The target is a TIGR04222 domain-containing membrane protein from Kribbella.

Target sequence: MTRAAALSLHELSYLCGGPRRAVLTAVLALCQSEQLEIGADGRAHRLDEVGWGDALEQAVLDVVPSAGLELESIVDAVAESKAMRATRGMLAARGLALRWFPGLTGAGRRARHEVLTNPPEGLRRIAVLGAEAIQDAQLRRTLTDPTYRQRLTLTPCQTVELTP

Starting nanobody, numbered sequentially: EVQLVESGGGLVQAGGSLRLSCVASGITIDNSWMAWYRQPPGNERDWVATIFDGNTKYADSVKGRFTVSRDNAKNTLYLQMNSLEPEDTATYYCWDHSYYIWGQGTLVTVSS

A model of the two together, with the target as the first chain:
């Protein structure tokens, strides 16, 4: 019944949390591939210009400078991008999102509900549950608490749980 | 069910060759970003090779000896390993970036 298990990471994140969730998971995926890093300032900093073919991840890399950009600004820049529209379009082709209007279909809402009750592991878990599912407490606080600013002594992306 | 299943590992003498396979089910791997990683006994998982839309990249330690390739019709990723050395002993894992999933691994043991 559930189609959510067959969704790509970014389709799953869009299903569960819309453009903001899709940007969050794209940023974390890029951190794990060492193309971005999250600094203690709460900003993403570009480390590499090439996203290795994922259109949404490339859209994020295109807007994030080495000097850094806050997650909210990345969302603002990417939410109406061609890559984000393509992600919604793939959900629509699967019958999970509305084609001509914002929002999910009934099947989309049912798929989201089912995956919320039995969430996956790793980065797909963060796609489903959001930033609060990040296991590394320093990274979680950095991304979810705008008053929390602490110099990170380790690259935060290296501590994200990836195993199933 | 969505999964990646590695096979082709085994015991081989130094200088020998093996070909690993990773069969995907429940997803299509056409032109997606996929990679091989390996985890030597008692060590961290290390990147080995990446394939994306016909482009490949290799870790320095395996360049010239390993070749990653893909057969879209069989939904299968391959790793051809030649001139194997004892340092290549590891569990080899297949990874798909689009779905963010790992296979279960296949053990390669290279004896001197």
């Amino acid at each position: 019944m559930t189609r959510a298990a067959a969704l790509s990471l970014h389709e799953l994140s869009y299903l569960c949390g819309g453009p903001r969730r899709a940007v969050l998971t794209a940023v974390l995926a890029l951190c794990q591939s060492e193309q971005l890093e999250i600094g203690a300032d709460g900003r993403a900093h570009r480390l590499d210009e090439v996203g290795w073919g994922d259109a949404l991840e490339q859209a994020v890399l295109d807007v994030v400078p080495s000097a850094g950009l806050e997650l909210e600004s990345i969302v603002d820049a990417v939410a109406e991008s061609k890559a984000m529209r393509a992600t919604r379009g793939m959900l629509a082709a699967r019958g999970l999102a509305l084609r001509w209007f914002p929002g999910l279909t009934g099947a989309g809402r049912r798929a989201r509900h089912e995956v919320l009750t039995n969430p996956p592991e790793g980065l797909r878990r963060i796609a489903v549950l959001g930033a609060e599912a990040i296991q590394d407490a320093q990274l979680r606080r950095t991304l979810t608490d705008p008053t929390y600013r602490q110099r990170l002594t380790l690259t935060p992306c290296q501590t994200v749980e990836l195993t199933p | 069910e969505v999964q990646l299943v590695e096979s082709g590992g085994g015991l081989v003498q130094a200088g020998g060759s093996l070909r690993l396979s990773c069969v995907a089910s429940g997803i299509t791997i056409d032109n997606s970003w996929m990679a091989w990683y390996r985890q030597p006994p008692g060590n961290e998982r290390d990147w080995v090779a990446t394939i994306f839309d016909g482009n490949t990249k290799y870790a320095d330690s395996v360049k010239g000896r390993f070749t990653v390739s893909r057969d879209n019709a069989k939904n299968t990723l391959y790793l051809q390993m030649n001139s194997l050395e004892p340092e290549d002993t590891a569990t080899y894992y297949c990874w798909d970036h689009s779905y963010y999933i790992w296979g279960q691994g296949t053990l390669v043991t290279v004896s001197s």

All structures and outcomes below are a model's predictions, plausible but never measured.

The swap F52M, in the binder's CDR2, was predicted to be tolerated. Methionine lay against Trp52 and Gly53 of a target loop just as phenylalanine had, suggesting that an aromatic ring was unnecessary. Elsewhere, binder Tyr100 lost touch with target Gln32. The starting design remained the incumbent, the best so far.

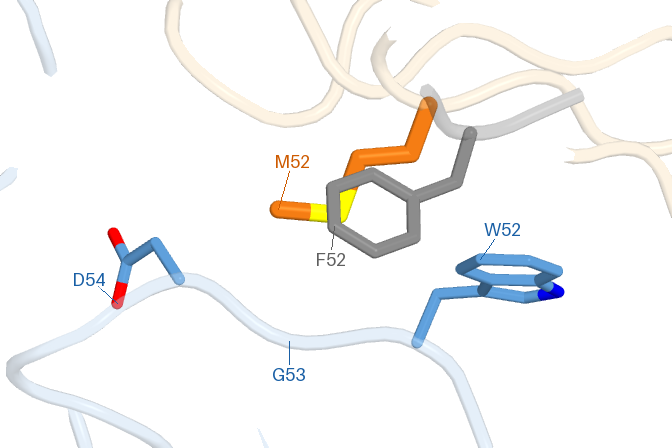
F52M beside target Trp52, Gly53 and Asp54, with the old side chain gray, the new one orange and target residues blue. In every panel, a dashed line is a polar contact in that particular model; the text goes by what most predictions agree on, which may be fewer bonds.

Y99F, in CDR3, left the ranking about level and was not kept. Both rings rested on target Ala6, Leu7 and Ser8, and the backbone hydrogen bond to target Arg124 survived. The tyrosine hydroxyl apparently added little in this pose.

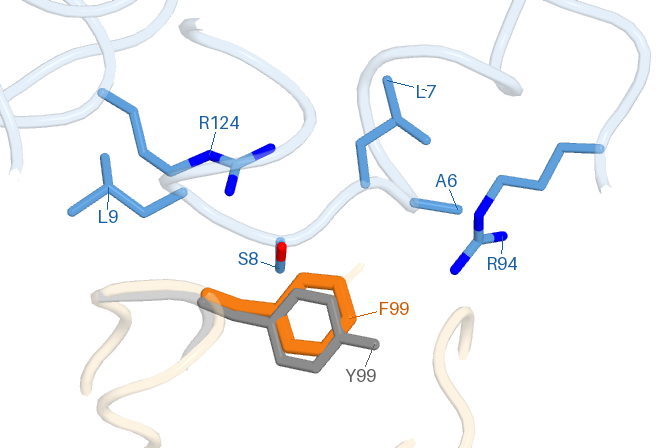
Y99F with target Ala6, Leu7, Ser8 and Arg124.

Next door, Y100P outperformed the incumbent in silico and replaced it. Tyrosine had touched the target's helical residues Leu9, Ala29, Gln32 and Leu123, hydrogen-bonding to Gln32; proline kept only the leucines. Binder Tyr99 meanwhile left Leu7 and Ser8, settled against Arg124 and hydrogen-bonded to the Ala5 backbone. Proline restricts the backbone, so the gain may have come from reshaping CDR3.

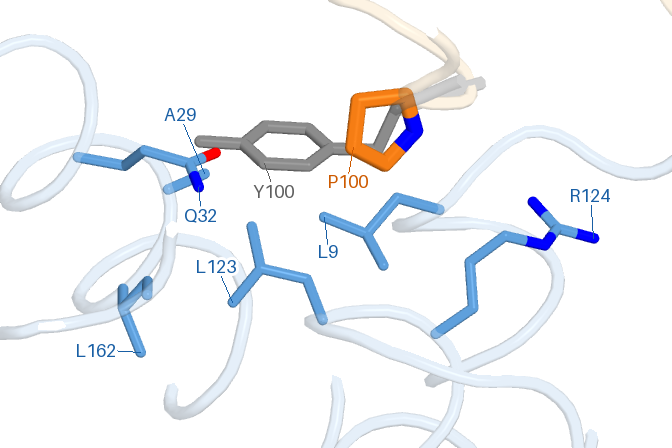
Y100P with target Leu9, Ala29, Gln32 and Leu123.

With Y99M, predicted affinity fell. Methionine preserved the backbone bond to target Arg124, but lost the packing against that residue and had no donor for the Ala5 bond. Binder Pro100 also slipped off target Leu123. These losses probably mattered in this setting, and Tyr99 stayed.

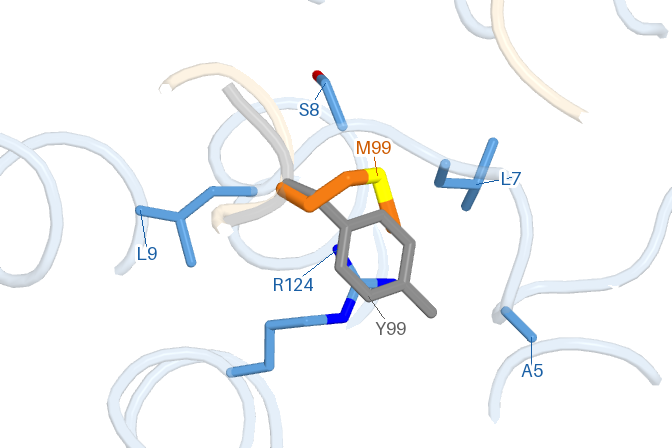
Y99M with target Ala5, Leu9 and Arg124.

Y99H ranked about the same as the incumbent, which stood. Histidine, another polar ring, reproduced tyrosine's contacts with target Ala5 and Arg124 and added a hydrogen bond to the latter. Binder Val2 reached Ala5, while Pro100 lost Leu123, so gains and losses may have cancelled.

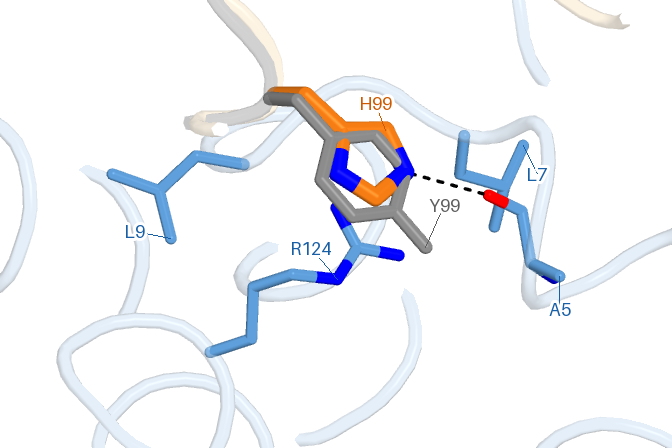
Y99H with target Ala5 and Arg124.

The CDR3 swap S98V was predicted to be severely damaging and was discarded. Serine had formed a backbone-to-backbone hydrogen bond with target Leu9; with valine, the model could not place the binder reliably. Such bonds require the chains to approach closely, which a larger side chain may have prevented.

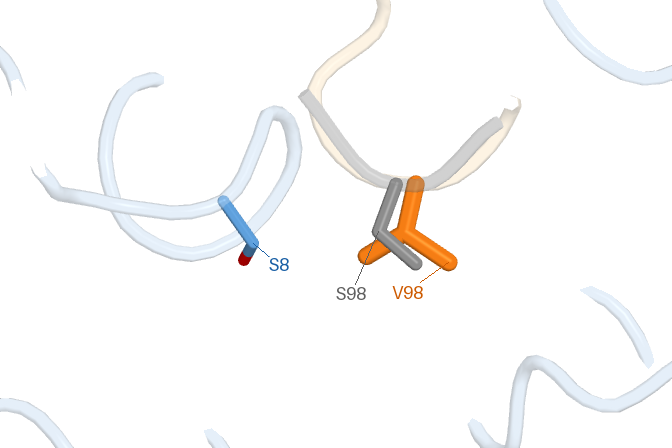
S98V beside target Ser8.

F52Q, back in CDR2, made no clear difference to predicted binding and was not adopted. Glutamine still leaned on target Trp52, but its amide exchanged packing on Gly53 for a hydrogen bond to that residue's backbone, seemingly an even trade.

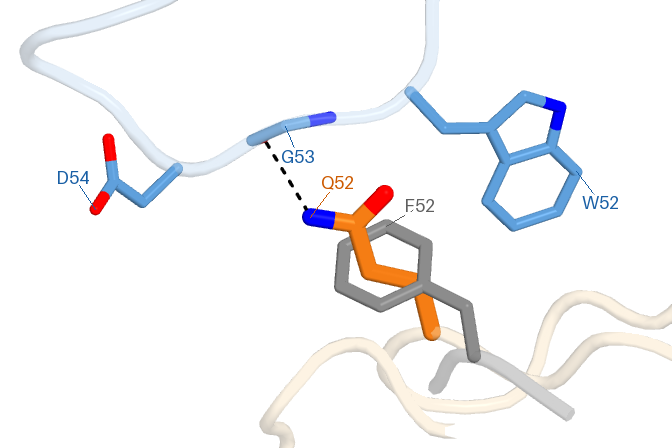
F52Q with target Trp52, Gly53 and Asp54.

The variant carrying H97S in CDR3 ranked far worse and was dropped. Histidine had both packed against and hydrogen-bonded to Glu57 on a target helix. Serine yielded no trustworthy pose, plausibly because it was too short to reach the carboxylate or fill the space.

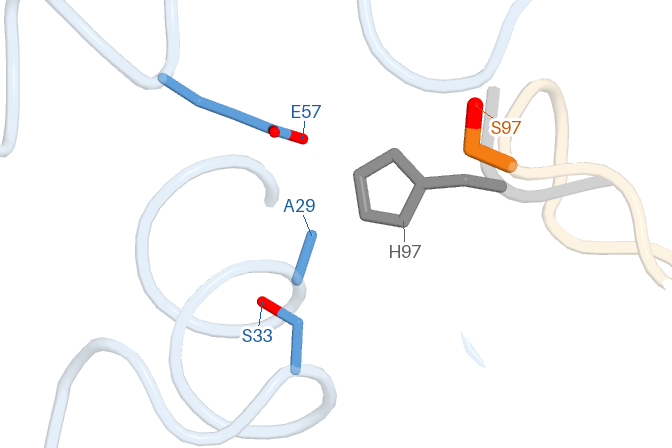
H97S laid onto the earlier design's pose, with target Ala29, Ser33 and Glu57.

G26R and I27T in CDR1, F52T in CDR2 and S98F in CDR3 together underperformed badly in silico, leaving the incumbent in place. Binder Gly26 and Ile27 had only grazed target Ala6, while Phe52 had covered Trp52 and Gly53. No dependable pose emerged. Bulk at position 98, beside the Leu9 backbone bond, was a reasonable suspect given the valine result, but the swaps could not be separated.

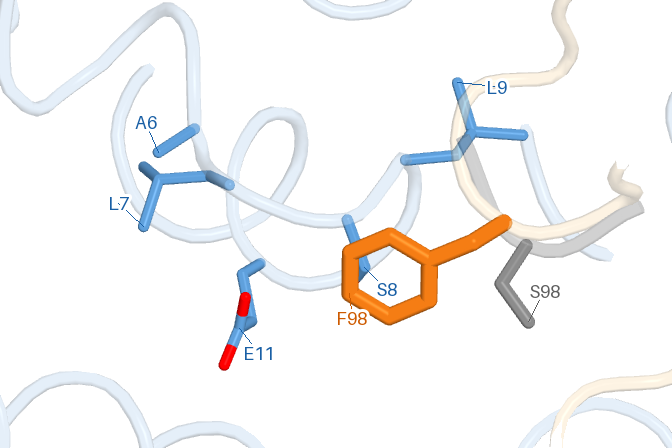
S98F laid onto the earlier design's pose, with target Leu7, Ser8 and Leu9.

W33I, in CDR1, was predicted to be advantageous and was carried forward. Tryptophan had touched only target Trp52, whereas isoleucine also reached Gly53 and Asp54. Binder Trp47 joined in against Trp52, and Lys57 hydrogen-bonded to the backbone of target Gly51. The smaller hydrophobic side chain probably let this target loop sit closer.

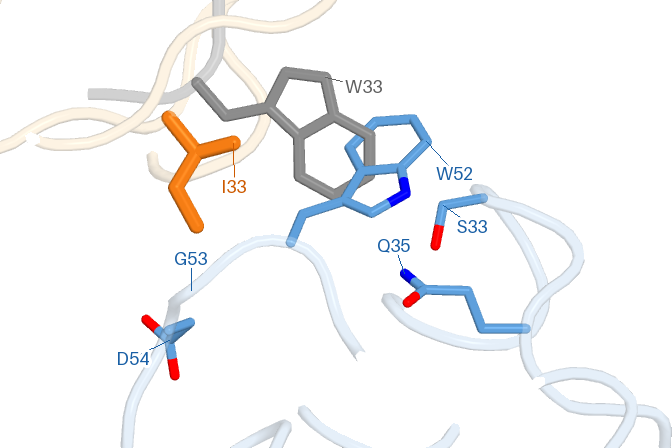
W33I with target Trp52, Gly53 and Asp54.

Tried again with Ile33 present, F52Q was predicted to bind better and became the incumbent. Unlike phenylalanine, glutamine left target Trp52 alone, touching Gly53 and hydrogen-bonding to its backbone. The target's indole now met binder Ala35, Tyr37 and Trp95 instead of Trp47, while binder Pro100 lost contact with target Arg124. Removing the rings at both 33 and 52 may have opened a hydrophobic pocket, which would explain why this swap had been neutral before.

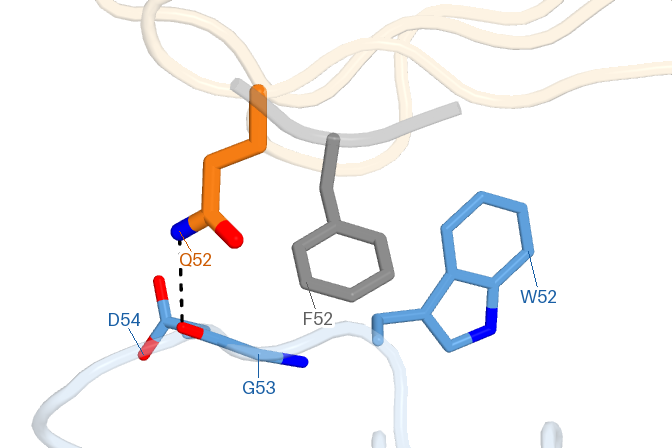
F52Q in the Ile33 design, with target Trp52, Gly53 and Asp54.

When G26L and S32H in CDR1, T50S in CDR2 and P100W in CDR3 arrived together, predicted affinity rose, and all were kept. Binder position 26 still only brushed target Ala6, position 32 still had no stable partner, and Ser50 barely reached the Trp52 that threonine had rested on. Where proline had touched just target Leu9, Trp100 also covered Ala29, Gln32 and Leu123, with a hydrogen bond to Gln32. Binder Tyr99 gained Ala6 and Leu7. An indole suits a greasy patch with a polar edge, but its contribution was not isolated.

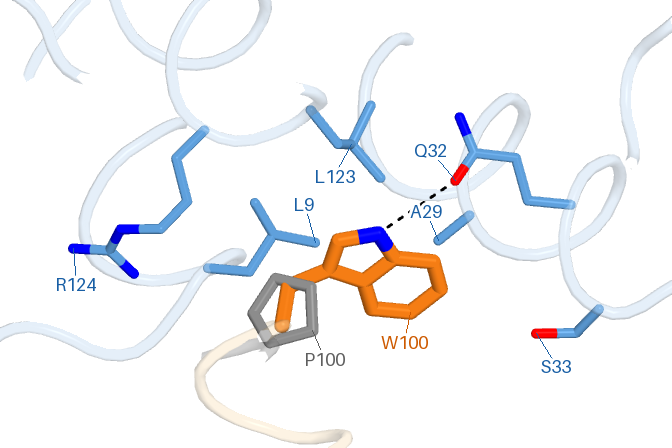
P100W with target Leu9, Ala29, Gln32 and Leu123.

A variant combining I27W and N31W in CDR1 with S98K in CDR3 was predicted to bind much worse and was rejected. Binder Ile27 had rested on target Ala6, Asn31 had skimmed Met90, and Ser98 had held the Leu9 backbone. The new pose was too uncertain to interpret. Crowding at 98 again fitted, although either tryptophan could have contributed.

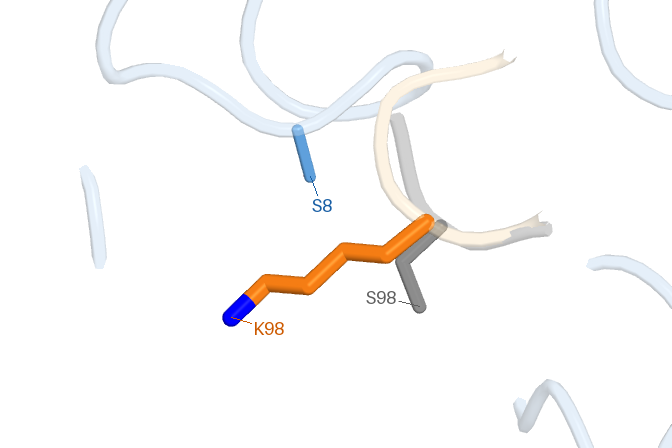
S98K beside target Ser8.

Y99I, in CDR3, ranked worse, so tyrosine remained. Its side chain had touched target Ala5, Ala6, Leu7 and Arg124, hydrogen-bonding to Ala5 and Arg124. Isoleucine kept the backbone bond to Arg124 but packed only on Ser8, and binder Val2 gained Ala5. The short, branched side chain was perhaps unable to span this surface.

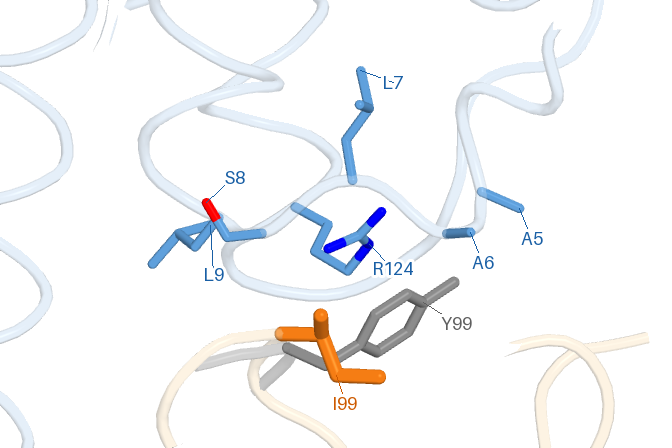
Y99I with target Ala5, Ala6, Leu7, Ser8 and Arg124.

G54S and N55T in CDR2, together with Y99M in CDR3, outperformed the incumbent in silico and were retained. Neither CDR2 position had a lasting target contact before or after. Met99 gave up tyrosine's side-chain contacts with target Ala5 and Arg124, but kept Ala6, Leu7 and the backbone bond to Arg124, while binder Val2 touched Ala5. Methionine's earlier, unfavorable showing had lacked that Ala6 and Leu7 packing, so context may have mattered. The contacts did not fully explain the gain, and no single swap could be credited.

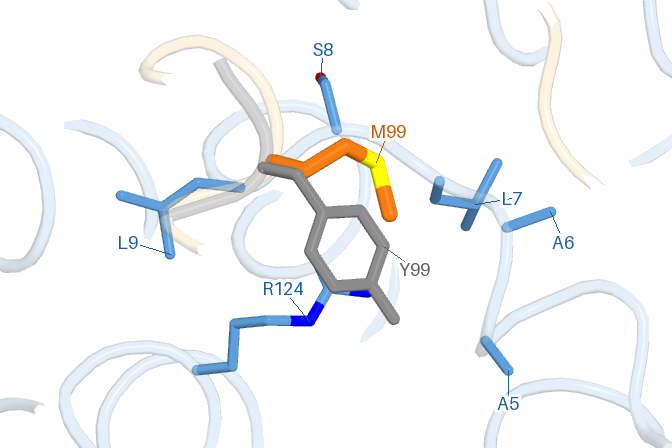
Y99M in the Trp100 design, with target Ala5, Ala6, Leu7 and Arg124.

That variant was the best overall, ranking far above the start with a confidently predicted interface.

Final sequence: EVQLVESGGGLVQAGGSLRLSCVASLITIDNHIMAWYRQPPGNERDWVASIQDSTTKYADSVKGRFTVSRDNAKNTLYLQMNSLEPEDTATYYCWDHSMWIWGQGTLVTVSS

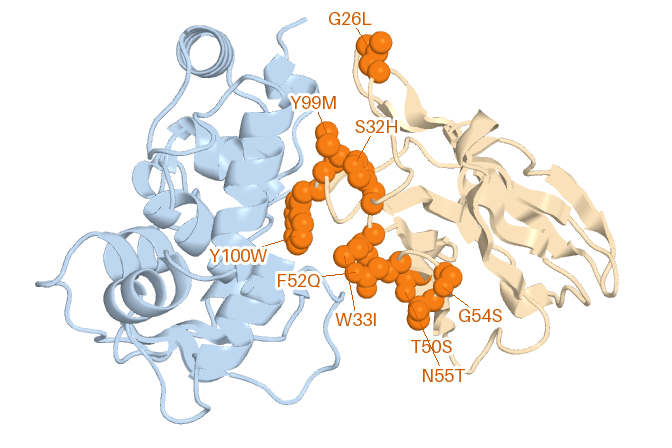
The final complex, target pale blue and binder pale orange, with side chains that differ from the start as orange spheres.

In CDR3, the predictions favored His97 against target Glu57 and a small Ser98 beside the Leu9 backbone. Shortening the first or enlarging the second always coincided with loss of a reliable pose, so both moves are best avoided. Position 99 consistently bonded to target Arg124 through its backbone; polar rings suited it, methionine depended on context, and isoleucine was disfavored. Position 100 needed hydrophobic contact with target Leu9, supplied by proline or, in the best design, by a tryptophan that also reached Ala29, Gln32 and Leu123.

Around target Trp52, the predictions favored making room: a compact hydrophobic Ile33, a Gln52 able to bond to the target's Gly53 backbone, and a lining of binder Ala35, Tyr37 and Trp95. Large rings at binder positions 33 and 52 were less favorable than that pair.